# Fitting a nanobody to a TonB C-terminal domain-containing protein

How can a binder cover exposed hydrophobic side chains while satisfying the polar groups scattered among them? That was the problem posed by a site on a TonB C-terminal domain-containing protein from Roseateles, where methionine, proline, leucine and valine lay beside charged residues and accessible backbone.

The target sequence was: MNRCAIAALFAAAAVSLSAHAQTHRPFTPQTLRGELVVQQSPDVTLNGKAARMAPGARLRSDAHMLLPPGSVAGQKLTVHYTLDPNGLLMDVWVLNSAELANKTWPRTAQEAATWAFDPATQTWLKR

The starting binder, a nanobody (VHH) of 121 residues, was: QWQLVESGGGLVQAGGSLRLSCTASGFTFRISFFGWYRQTAGNEREWVAWITNKGNTEYADSVKGRFTISRDNAKNTVYLQMNSLKPEDTAVYYCAAAQFNRGRGSIDSYWGQGTPVTVSS

The predicted pose of the binder on its target:
């Protein structure tokens, strides 16, 4: 659904209250949190260490907007990400405000394997 | 605080040209990044072109050589010049803006309302 058309209708109906709450996206239990800097696509740093985006990797903004990785080069971004079987980044999401407010999220595969995940609430229980 | 208003869409015959405009109102146009996206019914929005605050551009493979994104900081306006149009270019075209939030490591991004483009055979 076109967010602009919905936003225009909301703007007409809520002229005095223009803010929209962002929606927490439904991530999988294989999704990790990290800090990403795109160097020169496909080369990146992830948590300060050299890493690489997979062929066909997707980078999305807080509004789920698909971004060319070069458009964000040099910016330090707080992201959720998944890895392919070769350890390359596949899906990458720059976090929105609802996701940033959800502070308990695994940063390593060991944490994700150890902690319990509730996909309905998008929450983790450390174990 | 951000408003993006697209114009210039319409009906055009294959091989023709259109120029889309996106007028932005906001405090920080000069430091913002802009893009054009397009969407057909039932599909996710497809990225078309991107322009940085320094004027560097990038294009999707499907439009390279035919489309040109540009910006006019004095008029707070972003353009998409679309040449050699094909029926496959038929879509609703959206202007998009992004501004980095260095304190949170995030991007504040916004969509325009969209302008329809129809390319007839």
């Amino acid at each position: 659904m076109n967010r602009c058309a919905i936003a225009a209708l909301f703007a007409a109906a809520a002229v005095s209250l223009s803010a929209h709450a962002q929606t927490h996206r439904p991530f999988t239990p294989q999704t990790l949190r990290g800090e990403l800097v795109v160097q020169q696509s496909p080369d990146v740093t992830l948590n300060g260490k050299a890493a690489r985006m997979a062929p066909g990797a997707r980078l999305r903004s807080d509004a789920h907007m698909l971004l060319p990785p070069g458009s964000v080069a040099g910016q330090k971004l707080t992201v959720h990400y998944t890895l392919d079987p070769n350890g390359l980044l596949m899906d990458v999401w720059v976090l929105n405000s609802a996701e940033l407010a959800n502070k308990t999220w695994p940063r390593t595969a060991q944490e994700a394997a150890t902690w319990a995940f509730d996909p309905a609430t998008q929450t983790w229980l450390k174990r | 605080q951000w408003q993006l208003v697209e114009s210039g869409g319409g009906l055009v015959q294959a091989g023709g040209s259109l120029r889309l405009s996106c007028t932005a109102s906001g405090f920080t146009f000069r430091i913002s990044f802009f893009g054009w996206y397009r969407q057909t019914a039932g599909n996710e929005r497809e990225w078309v072109a991107w322009i940085t605050n320094k004027g560097n551009t990038e294009y999707a493979d499907s439009v390279k050589g035919r489309f040109t994104i540009s910006r006019d900081n004095a008029k707070n306006t972003v353009y998409l010049q679309m040449n050699s149009l094909k029926p496959e270019d038929t879509a609703v075209y959206y202007c998009a803006a992004a501004q980095f939030n260095r304190g949170r490591g995030s991007i504040d991004s916004y969509w325009g309302q969209g302008t329809p483009v129809t390319v007839s055979s």

All structures and outcomes were computed rather than measured, with each substitution judged by how a structure prediction model rated the interface. Each variant was compared with the parent sequence, meaning the best design up to that point. Numbering runs sequentially along each chain and follows no antibody scheme. Substitutions always belong to the binder, and target residues are labelled as such.

## 1. I107L

I107, in CDR3, rested against target strand residues L77 and V94. Changing it to leucine left the prediction essentially unchanged, so the parent sequence stayed. Leucine kept target V94 and traded L77 for S61, suggesting some freedom in the shape of a hydrophobic side chain here.

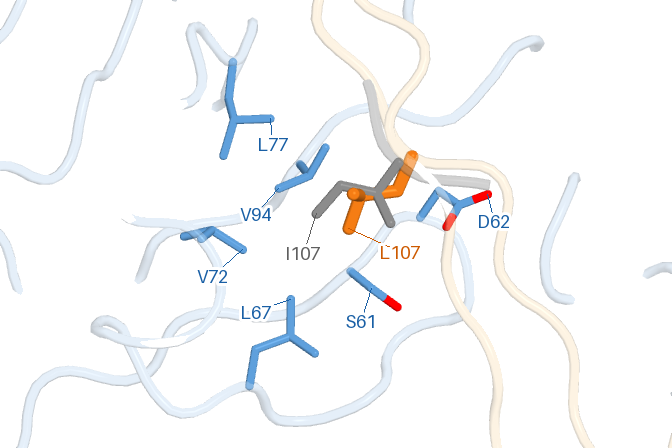
I107L is shown near target S61, L77 and V94, with the old side chain gray, the new one orange and target residues blue. Only one of the repeated predictions is pictured each time, with dashes for its possible hydrogen bonds; the discussion ignores those that don't recur across predictions.

## 2. R102H

R102 in CDR3 only grazed target Q75. Histidine brought neither a predicted gain nor a loss and was not kept. It grazed the same residue, so the position probably contributed little to the interface.

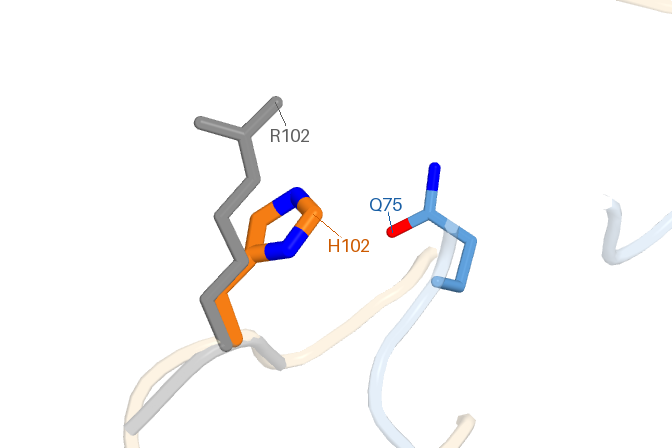
R102H is shown beside target Q75.

## 3. I107D

Aspartate replaced the isoleucine that lay against target L77 and V94. The predicted loss was large, and the variant was discarded. The model could not place this binder reliably, leaving no new contacts to interpret. A likely cause was the cost of stripping water from a carboxylate beside hydrophobic residues.

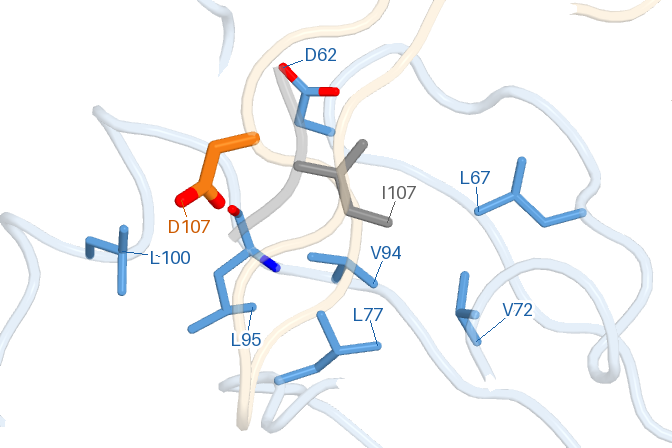
I107D is laid onto the parent's pose, near target D62, L77 and V94.

## 4. G105P

G105 in CDR3 shared a backbone-to-backbone hydrogen bond with target T78. With proline there, the prediction held level and the parent sequence was retained. The modelled backbone bond survived, and the ring added contacts with target K76 and L77. Proline has no amide hydrogen, but its carbonyl can still accept a hydrogen bond, which may explain the tolerance.

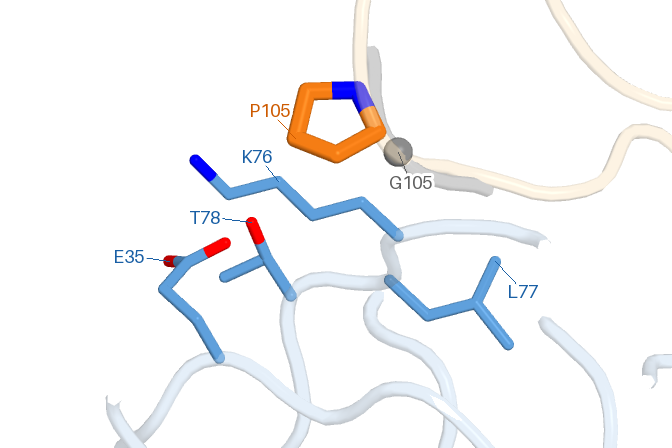
G105P is shown with target K76, L77 and T78.

## 5. F33W

F33 in CDR1, which lightly brushed target S71, became tryptophan. A predicted loss followed, and phenylalanine stayed. Tryptophan made similarly faint contact, but the pose shifted, and binder F100 exchanged target V72 for L77. The larger ring may have disturbed how the nanobody sat.

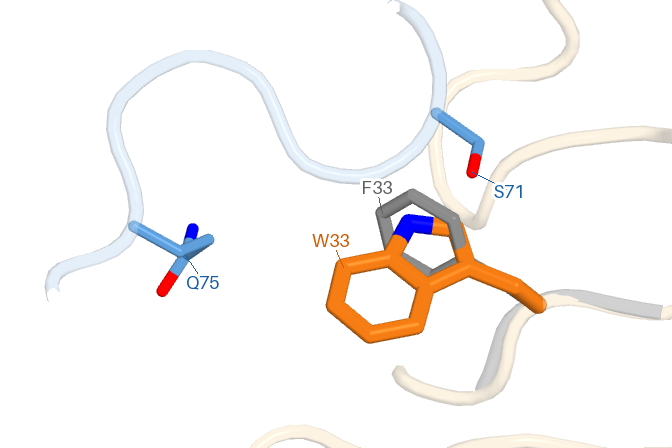
F33W is shown near target S71 and Q75, with the old binder laid onto the new pose.

## 6. E58F

E58 in CDR2 lay against target P68. Phenylalanine produced a predicted gain, and this variant became the parent sequence. The ring covered target P68, G70 and S71, while binder T52 reached target S71 and binder F100 reached target L77. An aromatic face probably suited the nonpolar proline ring and neighbouring glycine better than a carboxylate had.

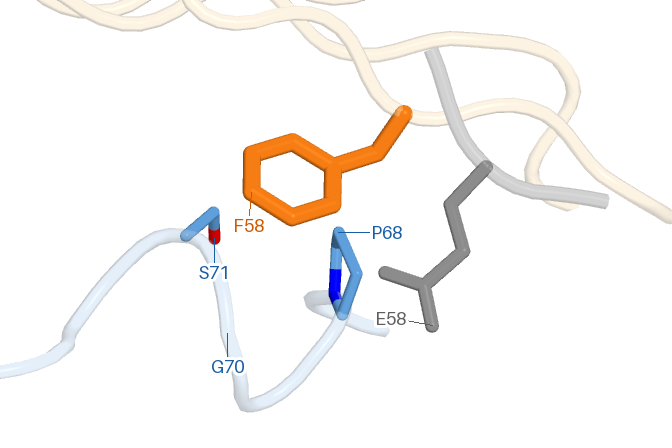
E58F is shown with target P68, G70 and S71.

## 7. R104N and S106W

In CDR3, R104 hydrogen-bonded through its backbone to target T78 and leaned on target L100, while S106 skimmed target V94, L95 and L100. Substituting asparagine and tryptophan, respectively, gave a predicted loss, so neither was kept. N104 retained only a faint contact with target T78, and W106 pressed against target S97 and L100. The lost hydrogen bond, the added bulk or both could have been responsible.

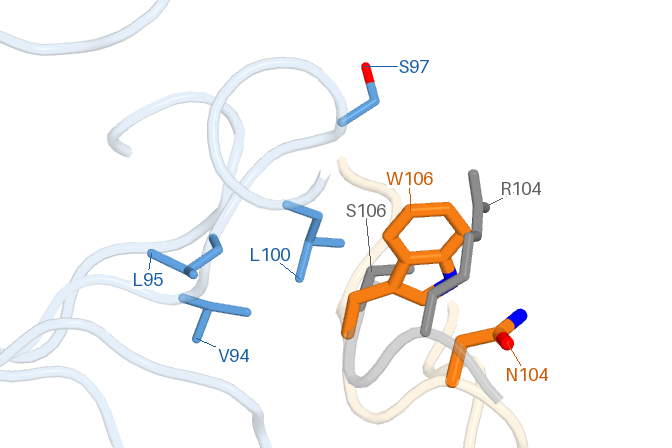
S106W and R104N are shown with target V94, L95, S97 and L100.

## 8. W50L and S106T

W50 in CDR2 contacted target L67, P68 and S71, hydrogen-bonding to the last, and S106 lay just within reach of target V94, L95 and L100. Leucine at 50 with threonine at 106 yielded a predicted gain, and both entered the parent sequence.

L50 touched only target P68, and T106 remained as peripheral as serine. Binder F100 also lost target L77, and binder S109 lost target M65, so the contacts did not explain the gain. A smaller residue at 50 may have eased crowding, but this variant alone could not separate the substitutions.

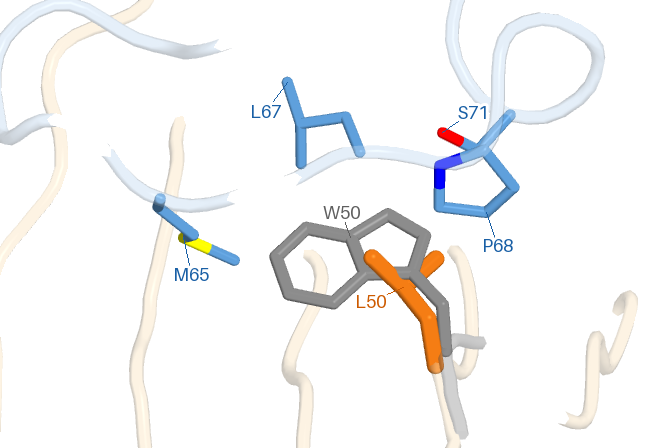
W50L is shown with target M65, L67, P68 and S71.

## 9. A98I

A98 in CDR3 sat against target M65. Isoleucine gave a predicted gain and was carried forward. It contacted target L67, while binder S109 regained target M65 and binder R104 lost target L100. The larger aliphatic side chain plausibly filled space beside this hydrophobic stretch of target loop.

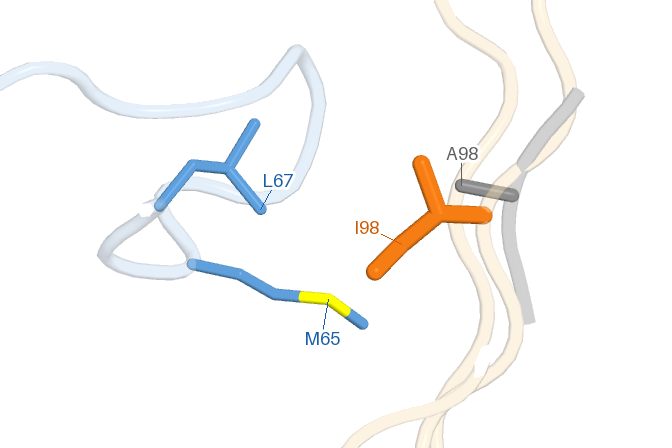
A98I is shown beside target M65 and L67.

## 10. F33P

Proline replaced F33, which still only brushed target S71. The result was a predicted loss, and the parent sequence stood. P33 had no consistent target contact, although binder L50 now reached target S71. Since both proline and tryptophan fared worse, phenylalanine may have helped shape the binder's own surface.

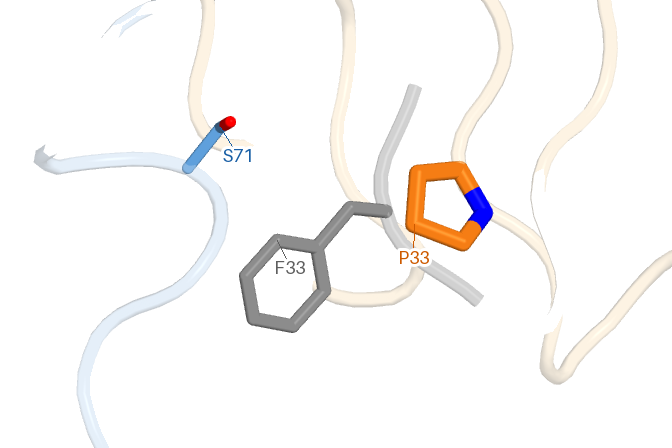
F33P is shown near target S71.

## 11. T106W and S109H

In the parent sequence, T106 now rested on target L100. S109, also in CDR3, hydrogen-bonded to target S61, D62 and the backbone of A63, and touched target M65. Introducing tryptophan at 106 and histidine at 109 caused a large predicted loss, and both were dropped.

No trustworthy pose emerged. Histidine may have been too big for serine's hydrogen-bond network, but tryptophan at 106 had also appeared in an earlier losing pair, so the blame could not be assigned.

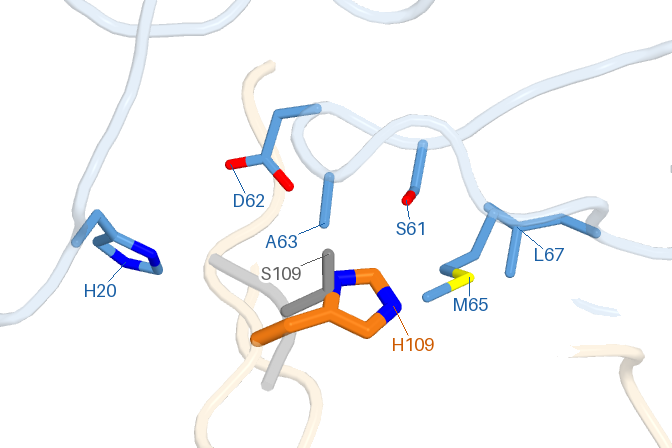
S109H is shown with target S61, D62, A63 and M65.

## 12. F100S

F100 in CDR3 lay across target V72, Q75 and L77. Shrinking it to serine led to a predicted loss, leaving the parent sequence in place. Serine hydrogen-bonded to target Q75 but gave up the ring's packing, and binder T106 lost target L100. An added polar bond apparently could not replace the hydrophobic coverage.

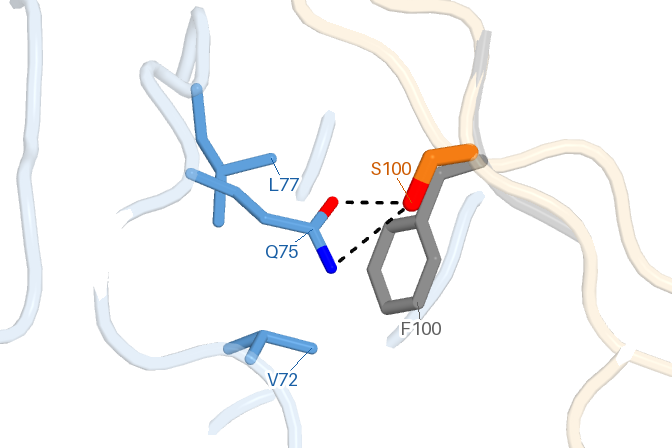
F100S is shown with target V72, Q75 and L77.

## 13. T106D

T106, against target helix residue L100, became aspartate. This variant showed a predicted loss and was set aside. Aspartate kept that contact, but binder I107 moved from target L77 to S61, and binder L50 lost target P68. A charge at this hydrophobic edge may have unsettled the wider fit.

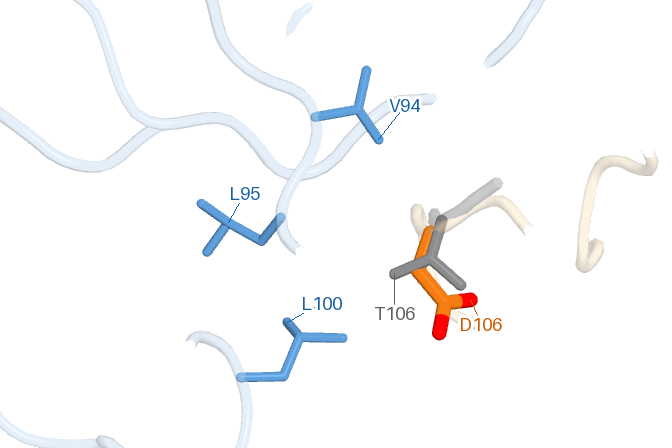
T106D is shown near target V94, L95 and L100.

## 14. T106S

The same threonine, resting on target L100, was returned to serine. The prediction hardly moved, and threonine stayed. Serine only skimmed target V94, L95 and L100, so threonine's methyl group seemed dispensable. That pointed to W50L as the likelier source of the gain in variant 8.

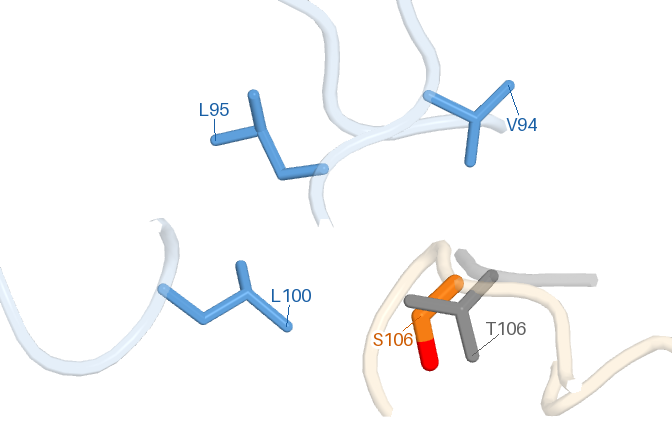
T106S is shown near target V94, L95 and L100.

## 15. F100R

Arginine took the place of F100, whose ring spanned target V72, Q75 and L77. A predicted loss kept it out of the parent sequence. Arginine contacted only target Q75. Like serine, it left target V72 and L77 untouched, suggesting that nonpolar surface mattered more here than size alone.

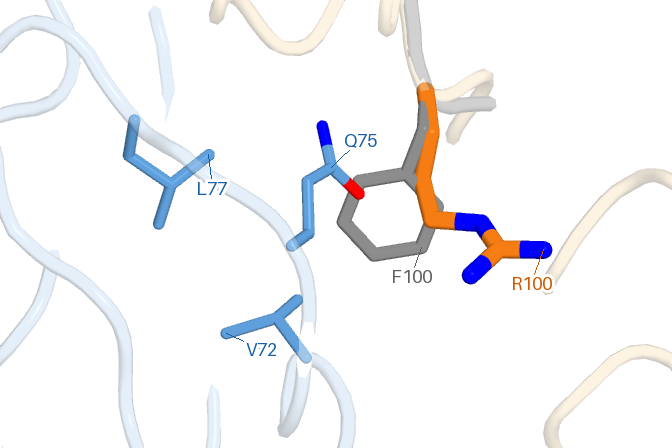
F100R is shown with target V72, Q75 and L77.

## 16. F33W

F33, in marginal contact with target S71, was again changed to tryptophan, now in the updated parent sequence. This time the predicted loss was large, and the substitution was rejected. Tryptophan settled against target S71 and V72, but binder I98 lost target L67. The bulky ring may have made its own contacts at the expense of a better fit nearby.

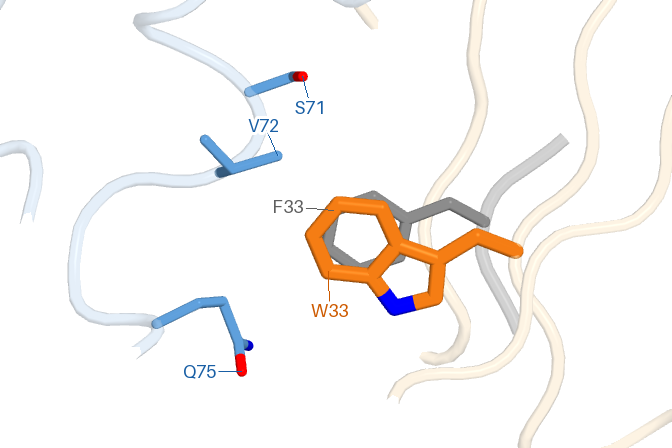
F33W is shown with target S71, V72 and Q75.

## 17. R104Q and D108H

The backbone of R104 hydrogen-bonded to target T78, while D108, also in CDR3, sat near the like charge of target D62. Glutamine at 104 and histidine at 108 together made no appreciable predicted difference and were not adopted. Q104 preserved the backbone bond, and H108 only grazed target D62. The apparent repulsion may have cost little, unless the two substitutions offset each other.

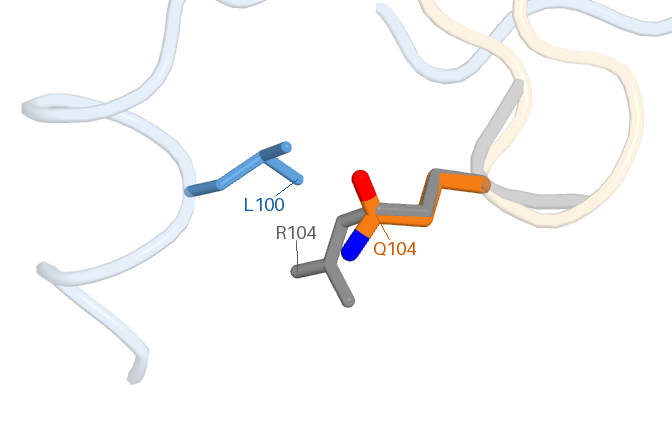
R104Q is shown near target L100.

## The resulting design

The best design was variant 9, which carried W50L, E58F, A98I and S106T. It showed a large predicted gain over the start, and its interface was modelled with confidence.

Its sequence was: QWQLVESGGGLVQAGGSLRLSCTASGFTFRISFFGWYRQTAGNEREWVALITNKGNTFYADSVKGRFTISRDNAKNTVYLQMNSLKPEDTAVYYCAAIQFNRGRGTIDSYWGQGTPVTVSS

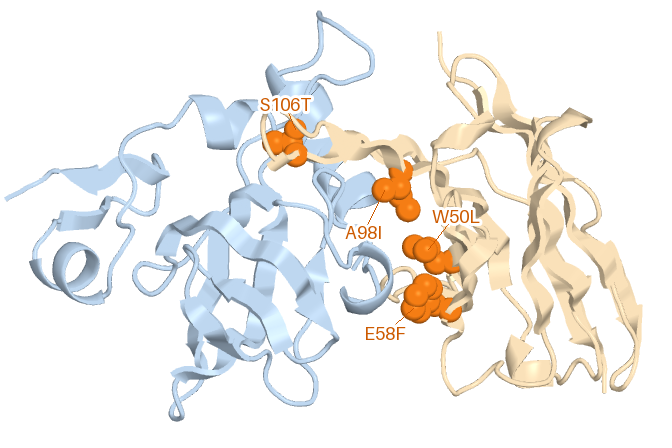
The final complex is shown with the target pale blue, the binder pale orange and side chains that differ from the start as orange spheres.

## What this target wants from a binder

The predictions favored hydrophobic side chains sized to their places. An aromatic ring at binder position 58 covered target P68, G70 and S71, and isoleucine at 98 met target L67. Leucine at 50 probably suited the surface around target P68 better than tryptophan. Phenylalanine at 100 spanned target V72, Q75 and L77, and either isoleucine or leucine at 107 served against target V94.

Polar contacts accompanied this packing. The binder backbone at 104 and 105 bonded to target T78, and the small S109 bonded to the target loop from S61 to A63. In the binder framework, Y37 and W111 met target M65, W47 met target L66 and P68, and E44 formed a salt bridge with target R60, although none of these framework positions was varied.

The predictions disfavored aspartate at 106 or 107, serine or arginine at 100, and tryptophan or proline in place of F33. They accepted serine or threonine at 106, whereas bulky residues at 106 and 109 looked risky, though only paired substitutions tested them. Overall, they favored matching nonpolar surfaces while preserving the hydrogen bonds of CDR3, and extra contacts alone did not ensure a predicted gain.